Designing a minibinder against minor tail protein Z

The surface this binder covers on minor tail protein Z, from an unclassified Caudoviricetes phage, is mostly helical and crowded with arginines and lysines. Smaller, uncharged residues lie between these long, positive side chains. The binder is a 94-residue miniprotein that meets the surface with its second and third helices.

The target sequence is: MSVTVNLDEIIKKLPTEKEARLAASRAINRASQSSRTQATKEVRKDYIIKAGRVNSIAKVRRSNSSNLEAEVNWSGEMIPLHEFRVKPKKQNNSKRRRPQVQAQISKKSGYATYKGTYIGSSGFVWKRKTVKRLPVRAILGPAVAHLLNADAVKQRIMDRAEEILDKRLEHEINRMLSK

The starting binder is: METLEERLERRLARYGWMVEALGKPSRRSRRYRVTGKDGSAVYVQLPRGASFFARQAAYEDAMEELGISEDEVEEILDDLMDARDDYEEEEARR

Predicted complex (target, then binder):
Amino acid sequence: MSVTVNLDEIIKKLPTEKEARLAASRAINRASQSSRTQATKEVRKDYIIKAGRVNSIAKVRRSNSSNLEAEVNWSGEMIPLHEFRVKPKKQNNSKRRRPQVQAQISKKSGYATYKGTYIGSSGFVWKRKTVKRLPVRAILGPAVAHLLNADAVKQRIMDRAEEILDKRLEHEINRMLSK
Amino acid sequence: METLEERLERRLARYGWMVEALGKPSRRSRRYRVTGKDGSAVYVQLPRGASFFARQAAYEDAMEELGISEDEVEEILDDLMDARDDYEEEEARR
């Protein structure tokens, strides 16, 4: 009896184009999520804001097997001041004497005092536009898109996305080949 | 038939995390207790019909508040994303 090595059986175990596109789609989506995570790390190096809040500001358009492209977009929407470090956390607005609202946005800065403002029941920092009680405006801090506006930051985000894309593509192909 | 929410909660349980719905849902939201392996808990509120990304954000904040390492958080979130992708793939076949 002879021993025969057959390449046809090996070729049948390779992923089809449909399987390869699915693997690519899942890898691309993981890479886009990694870019979002990396951007959040970059923001939080210097700014006092919760990771989940920064992540939620990113808008993600996912790929699928029919369209192998994902996009992550950080809005220019400014972040309400209270989402940074604000004191006091709550105010009794009926009291004649209450502490002034202070906020710290950057880790490197101290607290700034926001004269003429108050903390509403929702936690927002409000300021009257006139001497009347209404109308009011919310006090806003910087937008995430502005905080990410440096070439070195953008490059680190892209480098992380590329690293994860390579890792996840290998993982997804191996998952399909082990079936 | 398992919902996406139930699948995500089952995946979290692999890491010793428990998510429990509290009270009855309102039209707008529902409150949940997220309990870590050591029994420490945080509370989150999710809008009715919360998307995967809203759930992800709430779980990230809970894990951060409970002091979970960045590496462990990333591992858990990767598994949740796999679960979401598998669920959607299954749903598309029906």
């Amino acid at each position: 009896m002879s021993v025969t090595v057959n390449l046809d059986e090996i070729i049948k175990k390779l992923p089809t184009e449909k399987e390869a596109r699915l693997a690519a789609s899942r890898a691309i989506n993981r890479a886009s999520q990694s870019s979002r995570t990396q951007a959040t790390k970059e923001v939080r190096k210097d700014y006092i804001i919760k990771a989940g809040r920064v992540n939620s500001i990113a808008k993600v358009r996912r790929s699928n097997s029919s369209n192998l492209e994902a996009e992550v977009n950080w809005s220019g929407e400014m972040i309400p001041l209270h989402e940074f470090r604000v004191k006091p956390k709550k105010q009794n607005n009926s009291k004649r004497r209450r502490p002034q609202v202070q906020a710290q946005i950057s880790k490197k800065s101290g607290y700034a005092t926001y004269k003429g403002t108050y903390i509403g029941s929702s936690g927002f920092v409000w300021k009257r536009k006139t001497v009347k009680r209404l109308p009011v405006r919310a006090i806003l801090g910087p937008a995430v898109a502005h905080l990410l506006n440096a070439d070195a930051v953008k490059q680190r985000i892209m480098d992380r996305a590329e690293e994860i894309l390579d890792k996840r593509l290998e993982h997804e192909i191996n998952r399909m080949l082990s079936k | 038939m398992e919902t996406l929410e139930e699948r995500l909660e089952r995946r979290l349980a692999r890491y010793g995390w428990m998510v429990e719905a509290l009270g009855k849902p309102s039209r707008r939201s529902r409150r949940y207790r997220v309990t870590g392996k050591d029994g420490s808990a945080v509370y989150v509120q999710l809008p009715r019909g919360a998307s995967f990304f809203a759930r992800q954000a709430a779980y990230e904040d809970a894990m951060e508040e409970l002091g979970i390492s960045e590496d462990e958080v990333e591992e858990i979130l990767d598994d949740l994303m796999d679960a979401r992708d598998d669920y959607e793939e299954e749903e598309a076949r029906r």

Each trial makes one or more swaps in the binder, working from the best design so far, and is judged against that design. All structures and outcomes here are computed predictions, untested by experiment.

What happens on changing glutamate 64 to valine and glutamate 88 to arginine? The pair is predicted to impair binding severely. The binder's Glu64 and Glu88 form salt bridges, pairings of opposite charges, with the target's Arg44 and Arg62 respectively. The variant cannot be placed reliably on the target, but removing one negative charge and reversing the other plausibly costs that attraction.

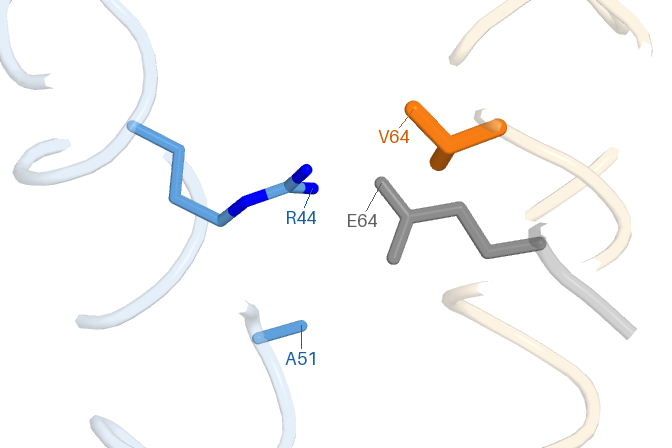
Glutamate 64 to valine, with the old side chain in gray, the new one in orange and the target's Arg44 and Ala51 in blue. Each close-up shows one of several predicted models, with close polar atoms joined by dashes; the text follows the consensus of the predictions, so the two can differ.

How does the binder respond to changing arginine 84 to glutamate? It is predicted to bind more weakly. Its Arg84 lies against the target's Arg62, so reversing the charge looks attractive on paper. The arginine's packing may be worth more than its repulsion costs, though there is no dependable model of the new complex to check.

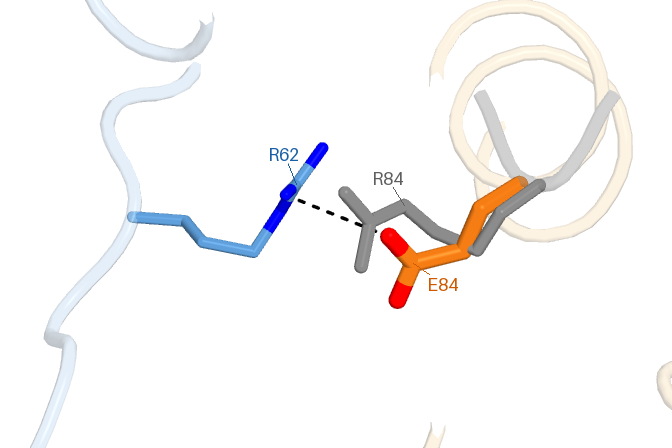
Arginine 84 to glutamate, beside the target's Arg62.

What about alanine 57 to lysine, aspartate 78 to proline, arginine 84 to leucine and aspartate 85 to valine together? This set is predicted to be strongly deleterious, and its position on the target is uncertain. It removes the binder's Asp78 and Asp85, which pair with the target's Arg30 and Arg62, and puts a long positive side chain where Ala57 fits against the target's Gly52. Proline also tends to break helices. Any of these could contribute.

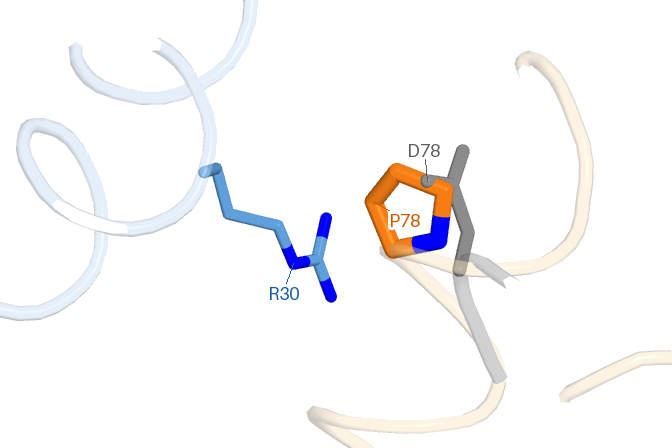
Aspartate 78 to proline, with the target's Arg30.

Does changing glutamate 60 to aspartate matter? The swap is predicted to be neutral and is not kept. The binder's Glu60 hydrogen-bonds to the target's Asn55, while the shorter aspartate finds no lasting partner. That bond appears to contribute little.

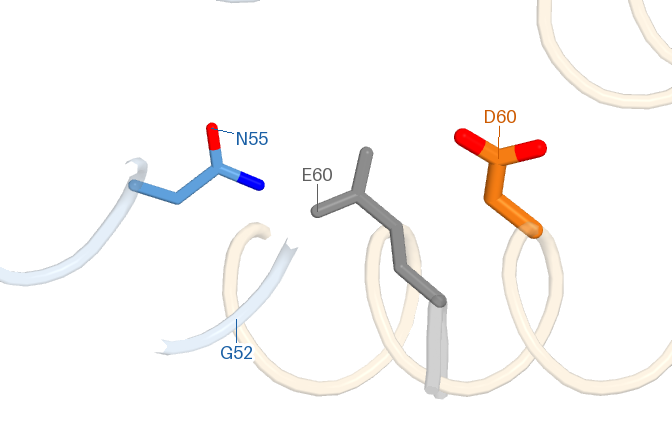
Glutamate 60 to aspartate, near the target's Gly52 and Asn55.

What comes of changing phenylalanine 53 to aspartate? The modelled interface improves, and this becomes the best design so far. Phe53, on the binder's second helix, rests against the target's Arg36, which the aspartate only grazes. A negative charge may suit this positive neighborhood even without close contact. Elsewhere, the binder's Glu89 gains packing against the target's Leu22.

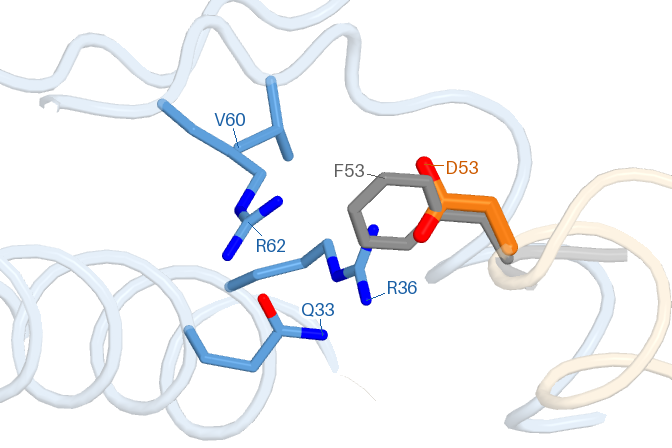
Phenylalanine 53 to aspartate, among the target's Gln33, Arg36, Val60 and Arg62.

How do glutamate 74 to tyrosine and arginine 84 to tyrosine fare? They are expected to reduce affinity sharply. The binder gives up Glu74's salt bridges to the target's Lys41 and Arg160, along with Arg84's contact with the target's Arg62. No trustworthy arrangement emerges to show what the rings do instead.

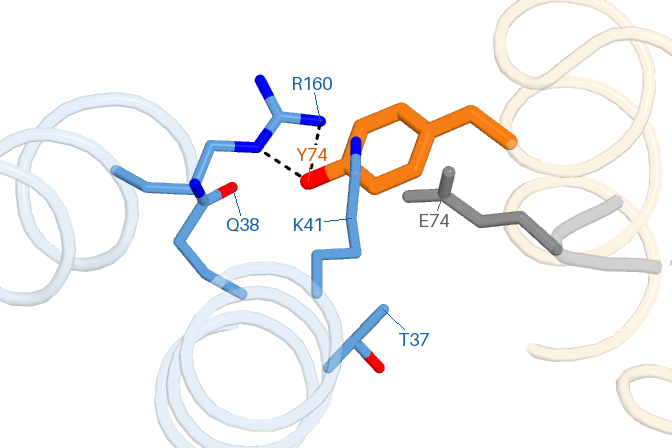
Glutamate 74 to tyrosine, with the target's Thr37, Gln38, Lys41 and Arg160.

What if glutamate 74 to tyrosine and arginine 84 to tyrosine come with glutamate 60 to alanine and glutamate 88 to aspartate? The combination is predicted to improve binding, and all four swaps carry forward. The binder shifts, and its Tyr74 lies against the target's Thr37 and Lys41 and hydrogen-bonds to Arg44. Its Ala60 only brushes the target's Gly52, and its Tyr84 skims the target's Arg62, with which Asp88 keeps a salt bridge. The binder's Glu70 now pairs with the target's Arg44, while Asp78 trades a salt bridge with the target's Arg30 for a hydrogen bond to Thr37.

Since the same tyrosines fare poorly on their own, one or both of the added swaps must matter. Shorter side chains at 60 or 88 may allow a placement that suits the rings.

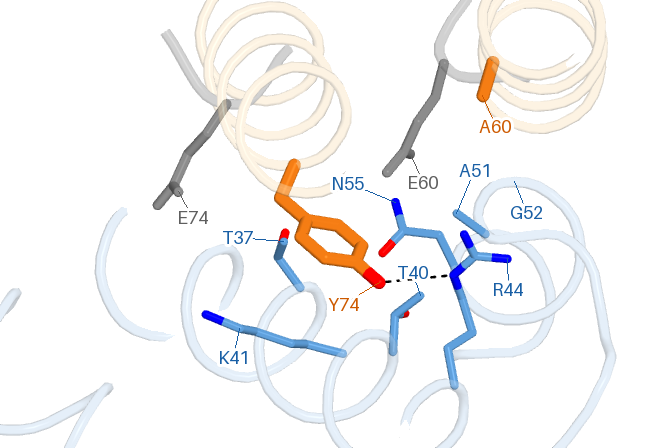
Glutamate 74 to tyrosine and glutamate 60 to alanine, with target residues including Thr37, Lys41, Arg44, Gly52 and Asn55.

What is the effect of glutamate 65 to tryptophan? The modelled interface deteriorates greatly. Neither side chain keeps up a contact with the target. The binder's Met81 loses its packing against the target's Arg36, and its Asp88 gains some against the target's Arg62, but these contacts do not explain so large a drop.

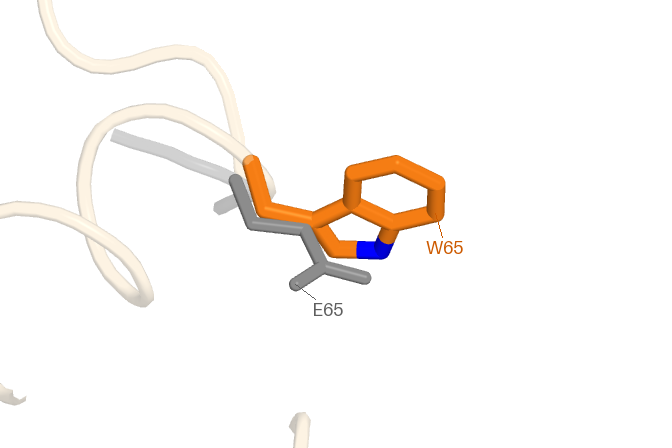
Glutamate 65 to tryptophan, with no target residue near enough to draw.

Where do leucine 77 to phenylalanine and aspartate 85 to asparagine lead? The variant is predicted to bind much more tightly and becomes the best design so far. On the binder's third helix, Phe77 keeps leucine's contacts with the target's Ala51 and Asn55 and also reaches Gly52, whose lack of a side chain probably leaves room for a flat ring. The binder's Asp85 pairs with the target's Arg62, whereas Asn85 lies against the target's Arg26, makes hydrogen bonds with it that involve the backbone, and also bonds to Asn29.

The target's Arg62 is taken up by the binder's Phe52 and Asp53, and the binder's Gln56 switches a hydrogen bond from the target's Gly52 to Gln33. The gain cannot be assigned to either swap alone.

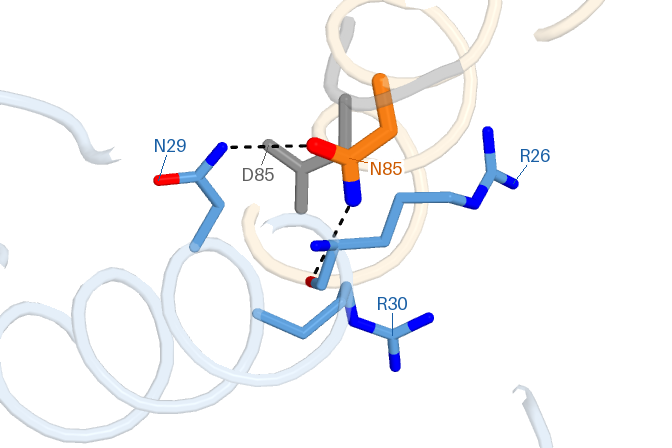
Aspartate 85 to asparagine by the target's Arg26, Asn29 and Arg30, with the old binder overlaid on the new placement.

What follows from aspartate 61 to glutamate, tyrosine 74 to glutamate, aspartate 82 to glutamate and asparagine 85 to glutamate? Together they are expected to reduce affinity greatly. The binder's Glu85 does form salt bridges with the target's Arg26 and Arg30. However, position 61 loses the target's Lys50, position 74 keeps only faint contact with the target's Thr37 and Lys41, and position 82 loses its bridges to the target's Arg30 and Arg168. Extra negative charge seems a poor substitute for fit.

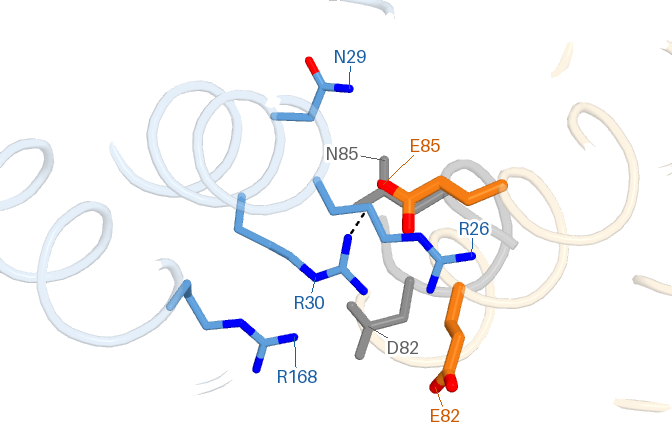
Asparagine 85 to glutamate and aspartate 82 to glutamate, with the target's Arg26, Asn29, Arg30 and Arg168.

And aspartate 82 to glycine? This swap is predicted to be highly deleterious. The binder's Asp82 bridges the target's Arg30 and Arg168, despite the like charge of nearby Glu172, while glycine makes only glancing contact with the target's Gln33. The lost bridges are a likely cause, and glycine may also loosen the helix.

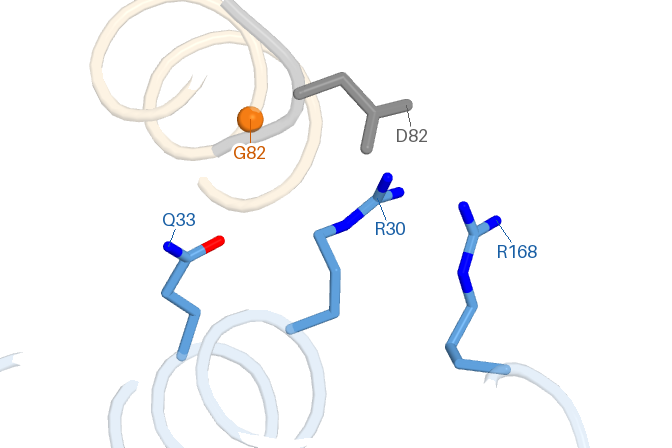
Aspartate 82 to glycine, with the target's Arg30, Gln33 and Arg168.

What does aspartate 78 to threonine do? The binder is predicted to bind far more weakly. Its Asp78 hydrogen-bonds to the target's Ser34 and Thr37 and, through its backbone, to Arg30. Threonine merely brushes the target's Arg30 and Gln33, suggesting that a hydroxyl on a branched side chain cannot reproduce the carboxylate's bonds.

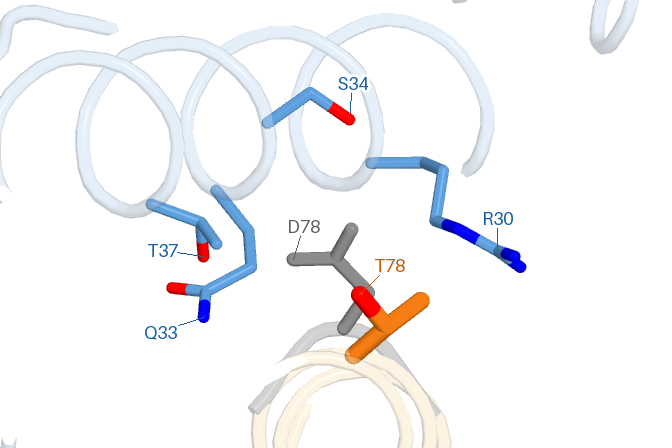
Aspartate 78 to threonine, facing the target's Arg30, Gln33, Ser34 and Thr37.

How does a trial of aspartate 53 to leucine and methionine 81 to tyrosine turn out? The modelled interface deteriorates markedly. By now the binder's Asp53 pairs with the target's Arg36 and Arg62, which uncharged leucine cannot do. The binder's Tyr81 retains methionine's packing against the target's Asn29, Arg30 and Gln33, and hydrogen-bonds to Arg62. The contacts point toward the lost charge, but the bulkier ring could share the blame.

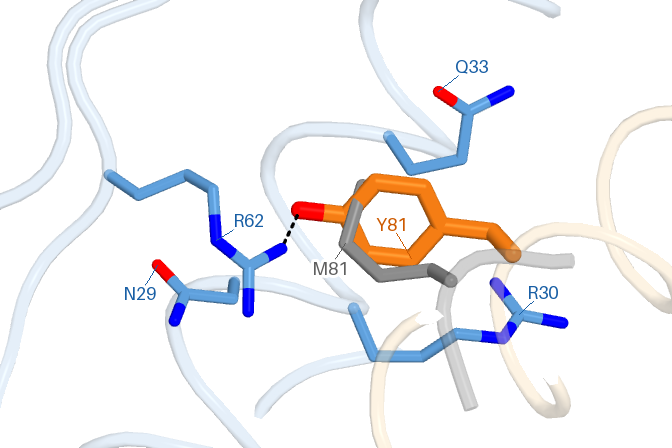
Methionine 81 to tyrosine, among the target's Asn29, Arg30, Gln33 and Arg62.

What happens with phenylalanine 77 to isoleucine? It is predicted to impair binding substantially. The binder's ring covers the target's Ala51, Gly52 and Asn55, whereas isoleucine scarcely reaches Ala51 and Asn55. The binder's Phe52 and Asp53 also lose their hold on the target's Arg62. Both side chains at 77 are hydrophobic, so shape and reach probably make the difference.

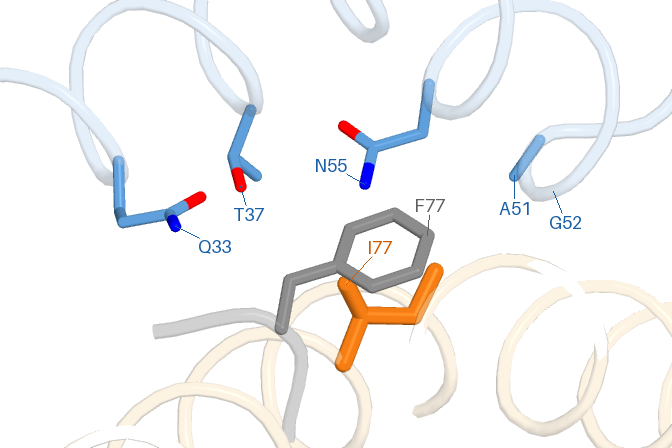
Phenylalanine 77 to isoleucine, with target residues including Ala51, Gly52 and Asn55.

What about aspartate 86 to arginine with aspartate 88 to asparagine? Much weaker binding is predicted. The binder's Asp86 pairs with the target's Arg26, and the swap sets two positive charges side by side. Position 88 has little contact before or after, which makes the charge reversal the likelier cause, although the trial does not separate them.

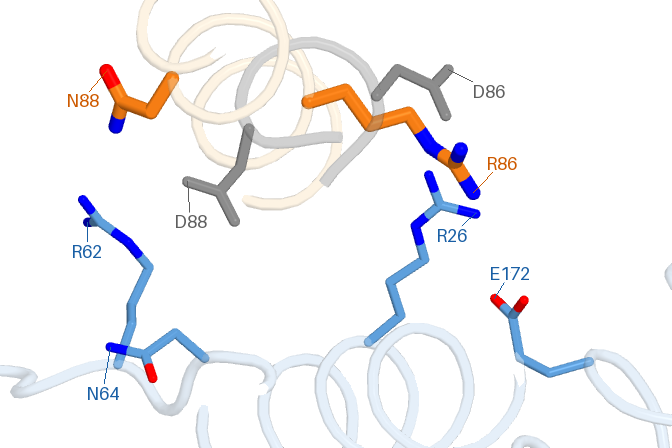
Aspartate 86 to arginine and aspartate 88 to asparagine, with the target's Arg26, Arg62, Asn64 and Glu172.

How does the design take aspartate 53 to glutamate, aspartate 61 to glycine, glutamate 64 to tryptophan and aspartate 86 to asparagine? The set is expected to reduce affinity steeply, and the complex cannot be modelled with confidence. The binder's Asp53, Asp61 and Asp86 all form salt bridges beforehand, and its Glu64 hydrogen-bonds to the backbone of the target's Ala51 and Gly52. Tryptophan is unlikely to fill that role, but no single swap can be blamed.

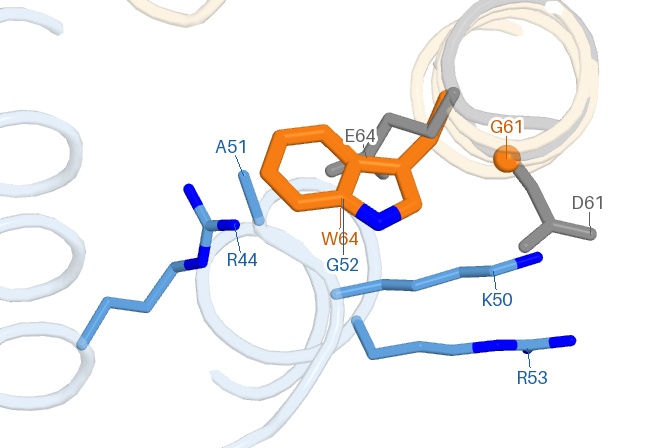
Glutamate 64 to tryptophan and aspartate 61 to glycine near the target's Arg44, Lys50, Ala51, Gly52 and Arg53, with the variant overlaid on the earlier design's placement.

What results from phenylalanine 52 to tyrosine, tyrosine 74 to leucine, aspartate 78 to glutamine and glutamate 89 to methionine? These swaps are predicted to be severely deleterious, leaving the binder's placement unresolved. Leucine cannot make Tyr74's hydrogen bond to the target's Arg44, and methionine cannot make Glu89's salt bridges to the target's Arg26 and Arg175. The other swaps may disturb contacts with the target's Arg62, Ser34 and Thr37.

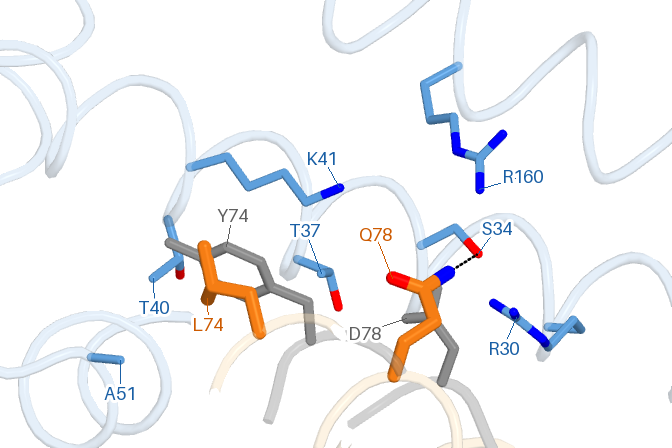
Tyrosine 74 to leucine and aspartate 78 to glutamine, with target residues including Arg30, Ser34, Thr37 and Lys41.

The best design overall comes from the trial that adds Phe77 and Asn85, and it also carries Asp53, Ala60, Tyr74, Tyr84 and Asp88 from earlier swaps. It is predicted to bind far more tightly than the starting binder, and its interface is modelled with confidence.

Its sequence is: METLEERLERRLARYGWMVEALGKPSRRSRRYRVTGKDGSAVYVQLPRGASFDARQAAYADAMEELGISEDEVYEIFDDLMDAYNDYDEEEARR

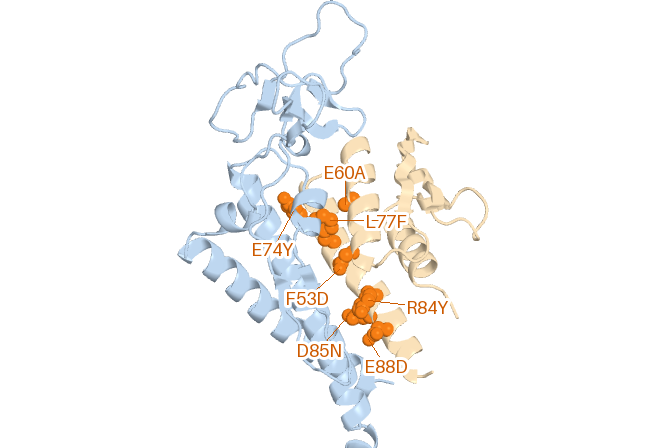
The whole final complex, with the target in pale blue, the binder in pale orange and side chains that differ from the start as orange spheres.

For this target, the predictions favor well-placed acidic side chains. The binder's Asp53 meets the target's Arg36 and Arg62, its Asp82 meets Arg30 and Arg168, and its Asp86 and Glu89 meet Arg26. Its Asp61 and Glu70 pair with the target's Lys50 and Arg44. Hydrogen bonding fills out the interface, through Asp78 at the target's Ser34 and Thr37, Glu64 at the target's Ala51 and Gly52 backbone, and the neutral amides of the binder's Gln56 and Asn85.

The models also favor a flat aromatic ring at binder position 77, over the target's Ala51, Gly52 and Asn55. The binder's Met81 and Tyr74 add packing, though the tyrosine is favored only in company with other swaps. The changes to avoid, on these predictions, are a positive charge facing the target's Arg26, glycine or proline in the contact helices, the branched substitutes isoleucine at 77 and threonine at 78, and glutamates added wholesale in place of side chains that already fit.